# A nanobody against the Secretin/TonB short N-terminal domain-containing protein

The target is the Secretin/TonB short N-terminal domain-containing protein of Pseudoalteromonas sp. BSi20652.

Target sequence: MYFFIGVSCLTTLPIAAKNINTFIYIPAGSLSDSLREVANAYAVSFSSNPSLINDKTTSILVGDHTLAQALDFLLRGSELTYEIQDNGFVIFQKK

Starting nanobody, numbered sequentially along the chain: QVQLQESGGGLVQAGGSLRLSCAASGNISSIYSIGWYRQAPGKEREFVAAIARSGRTVYADSVKGRFTISRDNAKNTVYLQMNSLKPEDTAVYYCASDSQDYWGQGTQVTVSS

Structure prediction before any mutation:
Amino acid sequence: MYFFIGVSCLTTLPIAAKNINTFIYIPAGSLSDSLREVANAYAVSFSSNPSLINDKTTSILVGDHTLAQALDFLLRGSELTYEIQDNGFVIFQKK
Amino acid sequence: QVQLQESGGGLVQAGGSLRLSCAASGNISSIYSIGWYRQAPGKEREFVAAIARSGRTVYADSVKGRFTISRDNAKNTVYLQMNSLKPEDTAVYYCASDSQDYWGQGTQVTVSS
């Protein structure tokens, strides 16, 4: 069995998973952990003032969701909202 | 305007089996996830299992290896096959949509010793 041994850079393809439904399963727990898990699931990053998210919890998130739907669920009932950007999302307080 | 209807509950002895159904109707897109949840008297509702549009499944640790979730897309129905039932599986079982905005009425499962 012969394999081609060459330098083949497995380039990171642009991940436009933000509009694609992804099956998510995130147990109930801290909001900050859940947001990290959402970011990982969609291969994006996020930013927030830590003081906004560190003391909050969220319900179990399970099912097929787009990034926006996942964030809508995680932030429901809170004073927080989000803005989706090309490489991630930002969490900030509703006005 | 999504309607979910559970069926298949009943009384069964420990070690037995039941199959629950969740039929979905109304203003549904052609594909979505459905999850099963259960609530015993005096306890919080807990997650049991869910199935993705892709067919991927996830189970709570307490039911892994005993319960199997499946779907029939032609009937918009999700099934929960419950094997090796234990008294601690006694609960009202609910199906719910992805957002948990829509819930069925529940079906009672009672497992006797």

All structures and outcomes here are computed predictions, and none has been confirmed by experiment.

## Trial 1: Ser33→Thr, Ile51→Leu and Asp98→Asn

With Ser33→Thr, Ile51→Leu and Asp98→Asn, one in each CDR, the nanobody underperforms in silico. Originally, Ser33 hydrogen-bonds to the backbone and side chain of target Asp64, Ile51 grazes target Phe23, and both Ser33 and Asp98 rest against target Gly63. Asn98 would remove a negative charge close to Asp64, yet the model cannot place the variant reliably, and no single mutation can be blamed. The starting design remains the template, the best design so far, on which the next trial builds.

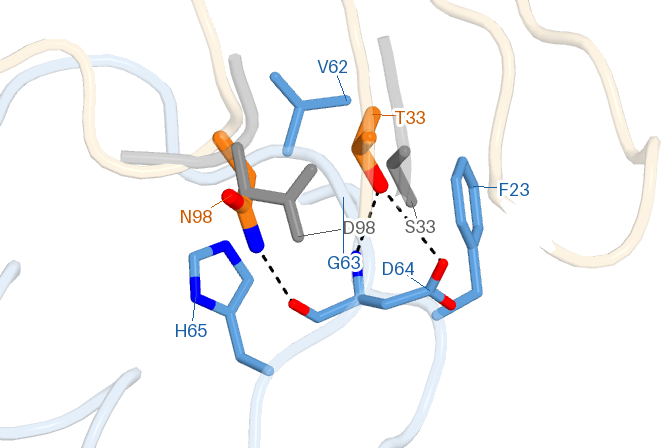
Asp98→Asn and Ser33→Thr near target Gly63 and Asp64, with old side chains in gray, new ones in orange and target residues in blue. Each close-up shows one of several predicted models, with close polar atoms joined by dashes; the description keeps to bonds found in a majority of the models.

## Trial 2: Gln100→Asp

Predicted affinity is far lower after Gln100→Asp in CDR3. The glutamine hydrogen-bonds to the backbone of target Ile60, whereas the variant has no dependable binding geometry. Aspartate is shorter and lacks an amide donor, so it probably cannot replace that bond.

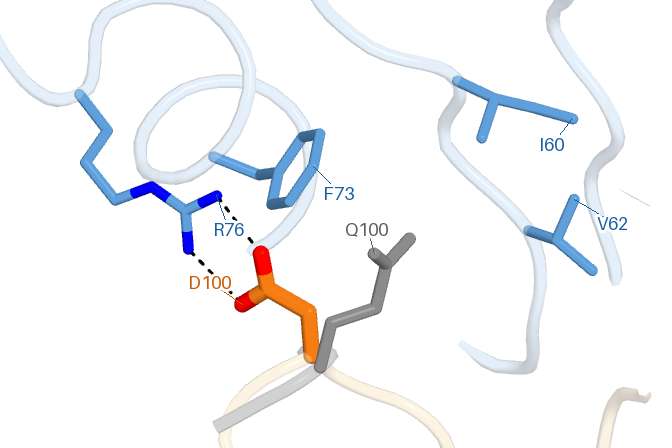
Gln100→Asp beside target Ile60, Val62, Phe73 and Arg76.

## Trial 3: Asp101→Asn

Asp101→Asn, also in CDR3, is predicted to destabilize the complex. The aspartate forms a salt bridge with target Arg76, which the asparagine only brushes. Because the two side chains are nearly the same size, the lost charge is the likely cause.

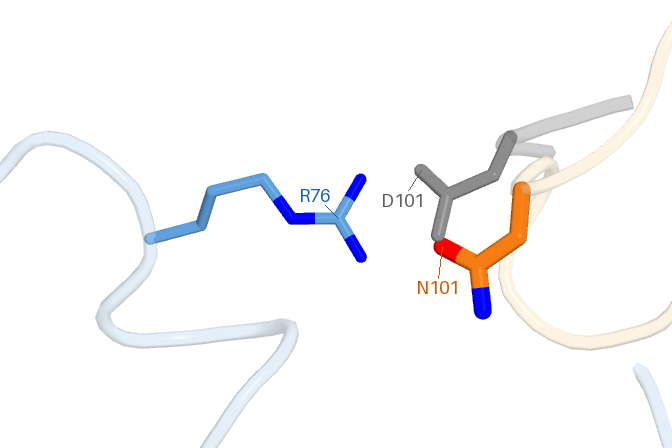
Asp101→Asn opposite target Arg76.

## Trial 4: Asp101→Gly

The Asp101→Gly variant is less likely to bind, by the model. Glycine removes the carboxylate that pairs with target Arg76, and the resulting complex is too uncertain to read. Both neutral replacements point to the value of the salt bridge, and the template keeps Asp101.

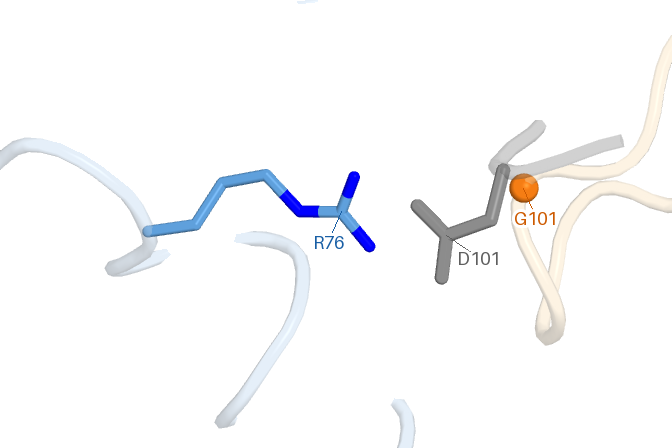
Asp101→Gly near target Arg76, with the variant laid onto the earlier design's pose.

## Trial 5: Arg56→Leu

Arg56→Leu in CDR2 leaves predicted affinity about the same. The arginine lies against target Phe23 and hydrogen-bonds to its backbone, while leucine keeps only the packing. Neither that bond nor the positive charge appears essential, but the mutation is not adopted.

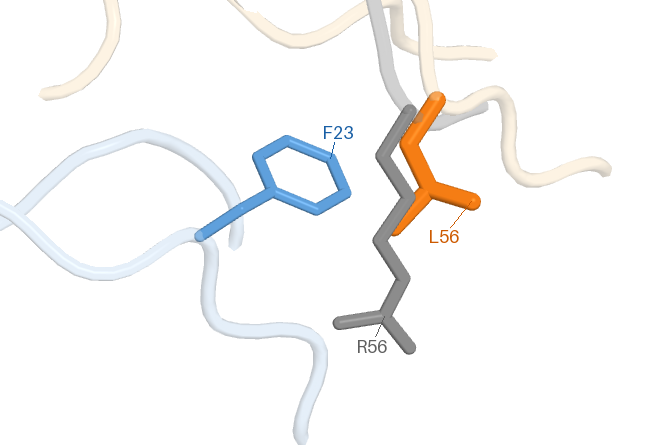
Arg56→Leu next to target Phe23.

## Trial 6: Ala50→Ile

Ala50→Ile is predicted to destabilize the complex severely. This CDR2 alanine makes only marginal contact with target Phe23 and Val62, and with isoleucine the model settles on no clear arrangement. Light contact need not mean spare room: a branched side chain may hold the two surfaces apart.

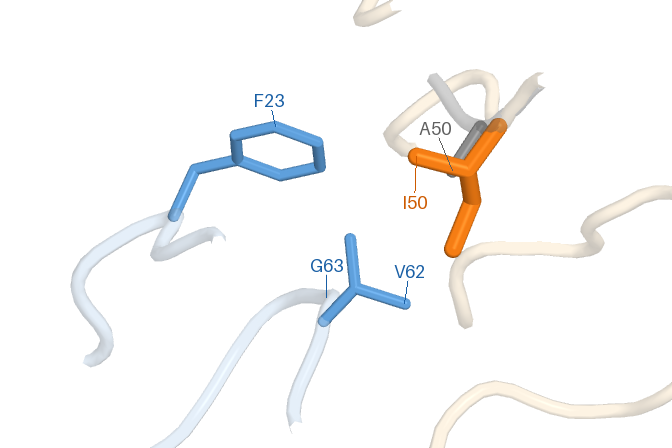
Ala50→Ile with target Phe23, Val62 and Gly63.

## Trial 7: Tyr32→Arg

Carrying Tyr32→Arg in CDR1, the nanobody outperforms the template in silico. The tyrosine scarcely reaches target Asp64. Arginine lies along that residue, hydrogen-bonds to its backbone and adds bonds to target Asn21 and Gln69. A long, flexible, positively charged donor seems well suited to this polar patch with its acidic residue. The variant becomes the template.

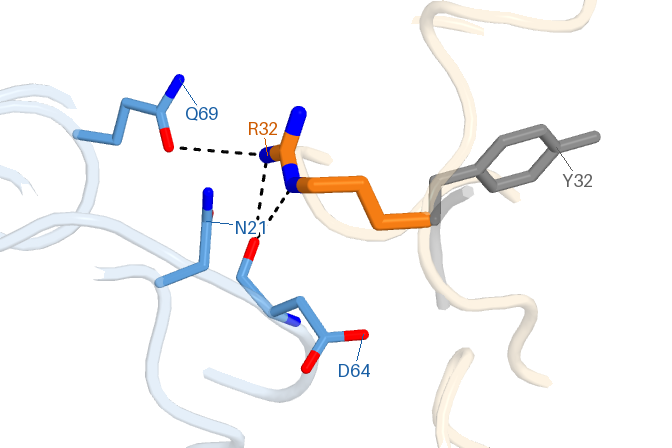
Tyr32→Arg among target Asn21, Asp64 and Gln69.

## Trial 8: Arg56→Lys

By the model, Arg56→Lys makes binding neither more nor less likely. In this template the arginine simply leans on target Phe23, and lysine does likewise, presumably through its methylene groups. Binder Ser33 picks up contact with target Asp64 without evident benefit. Arg56 stays.

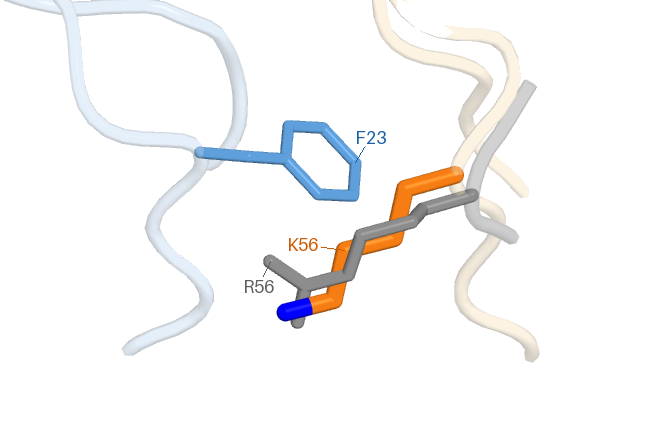
Arg56→Lys beside target Phe23.

## Trial 9: Gln100→Met

The Gln100→Met variant underperforms by a wide margin in silico. Here the glutamine both bonds to the backbone of target Ile60 and contacts Phe73 in a target helix, while the variant cannot be positioned with confidence. Methionine has similar length but no amide. Together with the aspartate result, this suggests that the hydrogen bond matters more than filling the space.

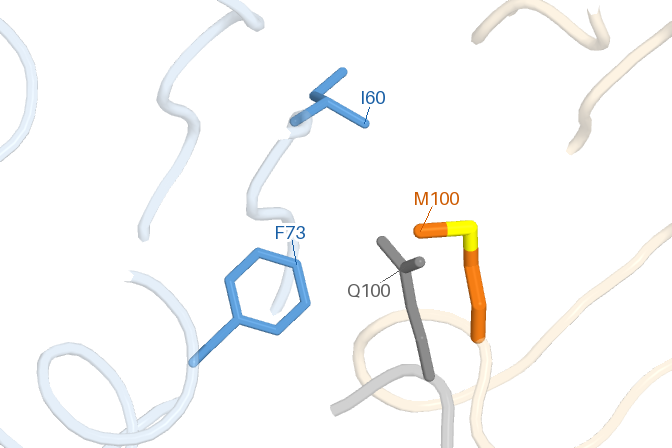
Gln100→Met near target Ile60 and Phe73.

## Trial 10: Arg32→Lys

Predicted affinity holds steady with Arg32→Lys. Lysine reproduces the arginine's hydrogen bonds to target Asn21, Gln69 and the Asp64 backbone, stays against Asp64 and also lies against Asn21. Either long cationic side chain apparently serves, and the template retains arginine.

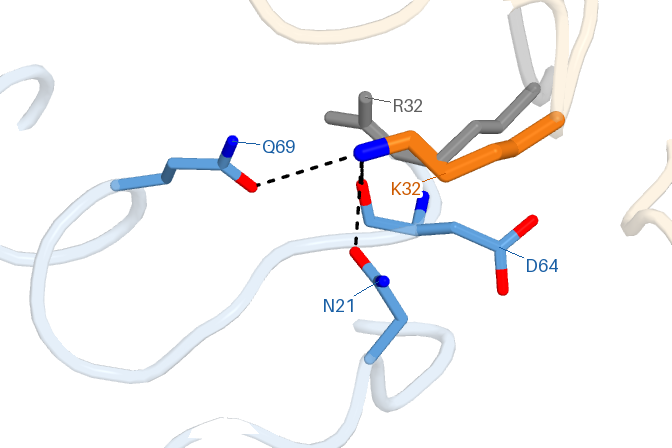
Arg32→Lys with target Asn21, Asp64 and Gln69.

## Trial 11: Ser33→Ala

Ser33→Ala in CDR1 is predicted to stabilize the complex. The serine's hydrogen bond to the target Asp64 backbone gives way to nonpolar contact between alanine and target Val62. A hydroxyl must shed water to enter an interface, and its bond here may not repay that cost.

Shifts elsewhere may also contribute. Binder Arg32 trades its bond to target Asn21 and its packing against Asp64 for packing against His65 and Gln69. In the binder framework, Tyr37 meets target Ile60 as Phe47 leaves target Val62. Ala33 joins the template.

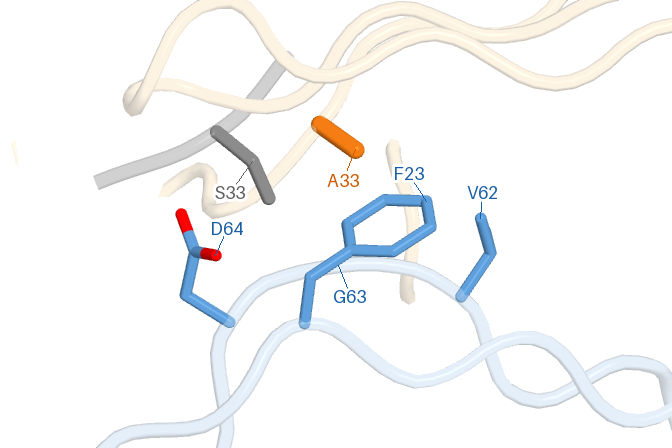
Ser33→Ala near target Phe23, Val62, Gly63 and Asp64.

## Trial 12: Ser99→Ile

After Ser99→Ile in CDR3, the nanobody is far less likely to bind, by the model. Both residues hydrogen-bond through their backbone to target Arg76, and isoleucine adds contact with target Phe73. However, binder Asp101 loses its salt bridge to Arg76, and binder Asp98 parts from target Val62. The bulkier residue probably displaces its neighbors in the loop, costing more than it gains.

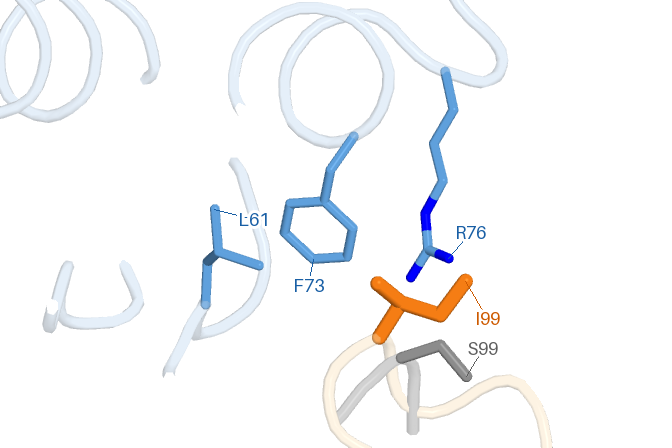
Ser99→Ile with target Leu61, Phe73 and Arg76.

## Trial 13: Arg56→Lys

Repeated on the template that carries Ala33, Arg56→Lys has no appreciable effect on predicted affinity. Both side chains again rest on target Phe23, so the guanidinium group seems to offer nothing special. The template is unchanged.

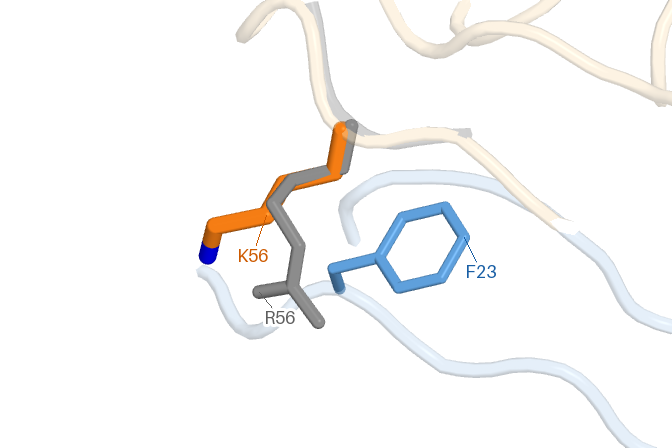
Arg56→Lys alongside target Phe23.

## Trial 14: Ser30→Glu, Arg32→Tyr and Ala33→Ser

Combining Ser30→Glu, Arg32→Tyr and Ala33→Ser in CDR1 lowers predicted affinity. Position 30 makes no lasting target contact in either form. Tyr32 lies against target Asn21 and Asp64 but lacks the arginine's bonds to Gln69 and the Asp64 backbone. Ser33 exchanges contact with target Val62 for a bond to that backbone.

Among other shifts, binder Ser54 loses its bonds to Asp64, binder Arg53 gains one, and binder Tyr37 leaves target Ile60. Undoing two favorable mutations plausibly explains the decline, although the effect of Glu30 is not isolated. None of the three is kept.

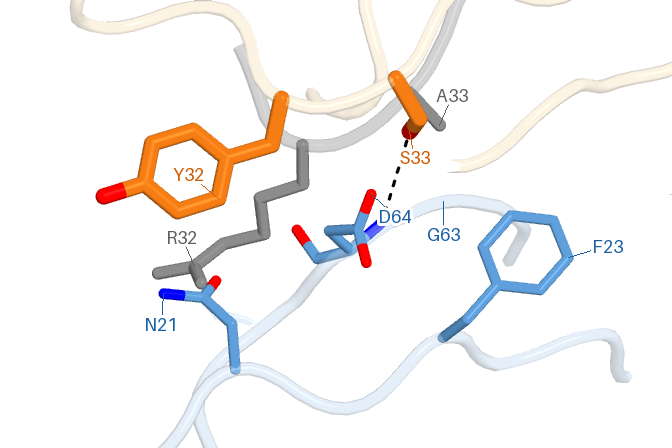
Arg32→Tyr and Ala33→Ser near target Asn21 and Asp64, with the old binder laid onto the new pose.

## Trial 15: Ala52→Gly, Arg53→Thr and Arg56→Lys

When CDR2 receives Ala52→Gly, Arg53→Thr and Arg56→Lys together, predicted affinity is higher. Gly52 gives up most of the alanine's contact with target Phe23, while Lys56 stays against that residue. Where Arg53 only skims target Asp64, Thr53 hydrogen-bonds to it through both backbone and side chain. Binder Arg32 regains packing against Asp64 but loses its side-chain bond to that backbone, and binder Gln100 loses packing against target Ile60.

Glycine may let the loop approach closely enough for threonine to engage, but neither is tested alone. All three mutations enter the template.

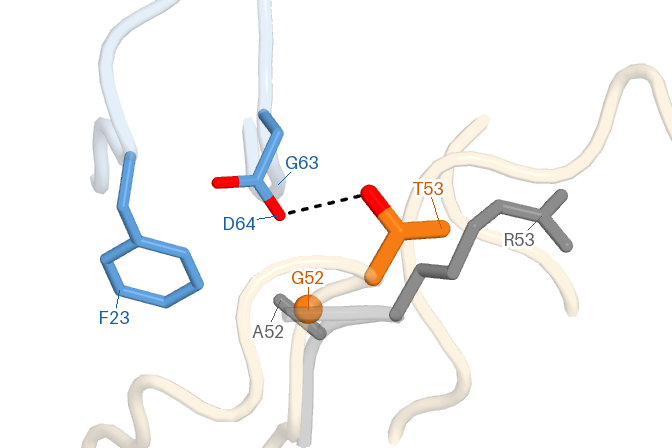
Ala52→Gly and Arg53→Thr beside target Phe23, Gly63 and Asp64.

## Trial 16: Thr57→Asp

The Thr57→Asp variant performs on a par with the template in silico. Either side chain at this CDR2 position makes only glancing contact with target Phe23, which may be why the added charge is tolerated. Thr57 is retained.

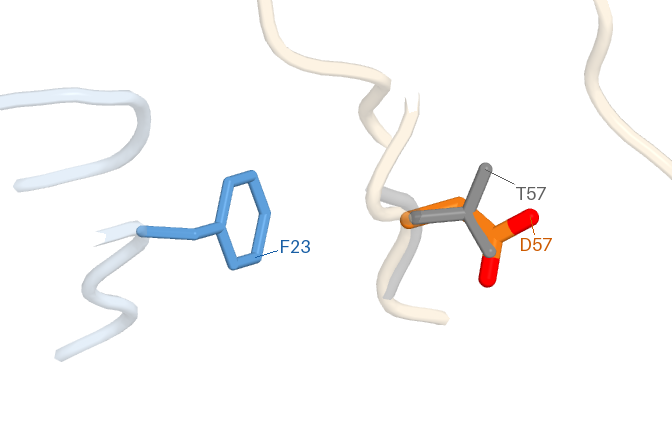
Thr57→Asp near target Phe23.

## Trial 17: Gly52→Ser

Gly52→Ser makes the nanobody less likely to bind, by the model. Glycine hardly meets target Phe23 and Asp64, whereas serine presses against the first and hydrogen-bonds to the second. Meanwhile, binder Thr53 loses its backbone bond to Asp64, and binder Arg32 swaps packing against that residue for a bond to its backbone. Serine's new contacts seem to come at the expense of a better loop arrangement, and Gly52 stays.

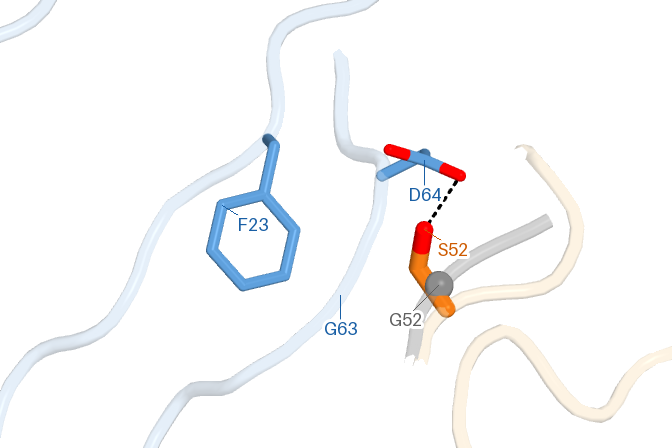
Gly52→Ser with target Phe23, Gly63 and Asp64.

## Trial 18: Arg32→His, Gly52→Phe and Asp98→Phe

Together, Arg32→His, Gly52→Phe and Asp98→Phe are predicted to destabilize the complex greatly. In the template, Arg32 runs along target Gly63, Asp64 and His65 and bonds to Gln69, Gly52 sits near target Phe23, and Asp98 contacts target Val62. The variant yields no trustworthy structure of the complex. Histidine's shorter reach and crowding by either phenyl ring are all possible causes, but they cannot be separated.

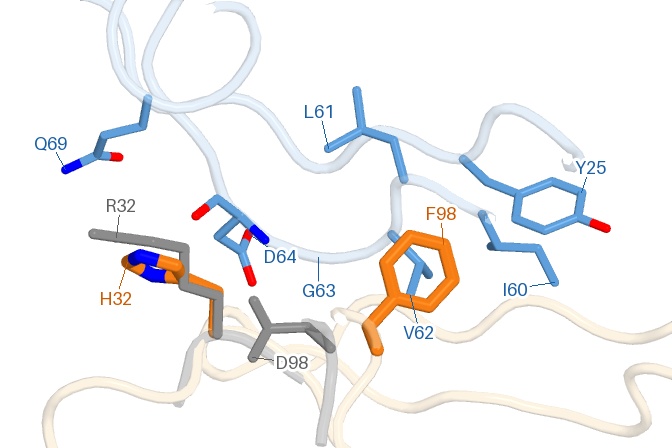
Asp98→Phe and Arg32→His near target Val62, Asp64 and Gln69, with the variant laid onto the earlier design's pose.

## Trial 19: Ala50→Phe

With Ala50→Phe, predicted affinity is much lower. The alanine just reaches target Val62, and the model finds no convincing fit for the variant. As with isoleucine, the simplest inference is that a large side chain has no room here, so the template keeps Ala50.

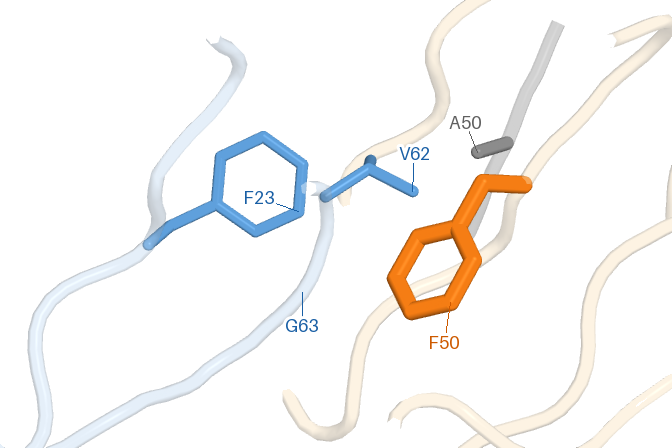
Ala50→Phe beside target Phe23, Val62 and Gly63.

## The best design and what the target wants

The best design comes from trial 15 and carries Tyr32→Arg, Ser33→Ala, Ala52→Gly, Arg53→Thr and Arg56→Lys. It far outperforms the starting nanobody in silico, and its interface is modelled with confidence.

Final sequence: QVQLQESGGGLVQAGGSLRLSCAASGNISSIRAIGWYRQAPGKEREFVAAIGTSGKTVYADSVKGRFTISRDNAKNTVYLQMNSLKPEDTAVYYCASDSQDYWGQGTQVTVSS

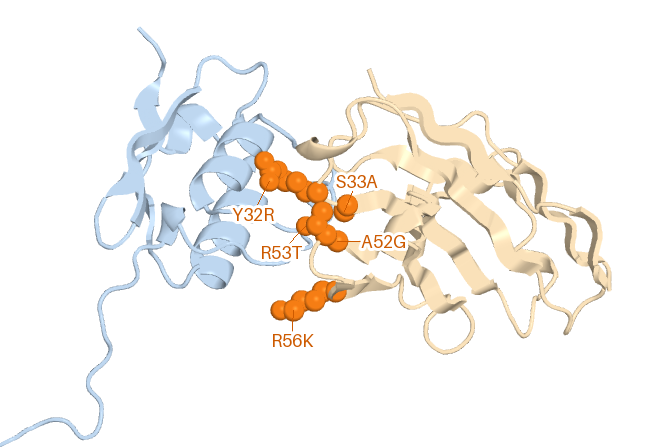
The whole final complex, with the target in pale blue, the binder in pale orange and side chains that differ from the start as orange spheres.

The predictions favor a binder that surrounds the target loop from Ile60 to His65. At binder position 32 they prefer a long cationic donor, arginine or lysine, that reaches target Asp64 and Gln69. At position 33, alanine against target Val62 does better than serine. In CDR2, they favor glycine at 52 followed by Thr53 and Ser54, whose backbones and hydroxyls hold Asp64.

In CDR3, the model favors keeping the Gln100 amide for the target Ile60 backbone, and a small Ser99 with a negatively charged Asp101 for target Arg76. Nonpolar support comes from binder Tyr37, Phe47 and Val58, which between them cover target Phe23, Tyr25 and Ile60, although no trial varies them. Binder position 56 is permissive, accepting arginine, lysine or leucine against Phe23, and position 57 tolerates aspartate.

The predictions argue against bulk at binder positions 50 and 99, loss of the amide at 100 and loss of the charge at 101. As Ile99 and Ser52 suggest, they also disfavor a new contact that costs a neighboring residue its salt bridge or backbone hydrogen bond.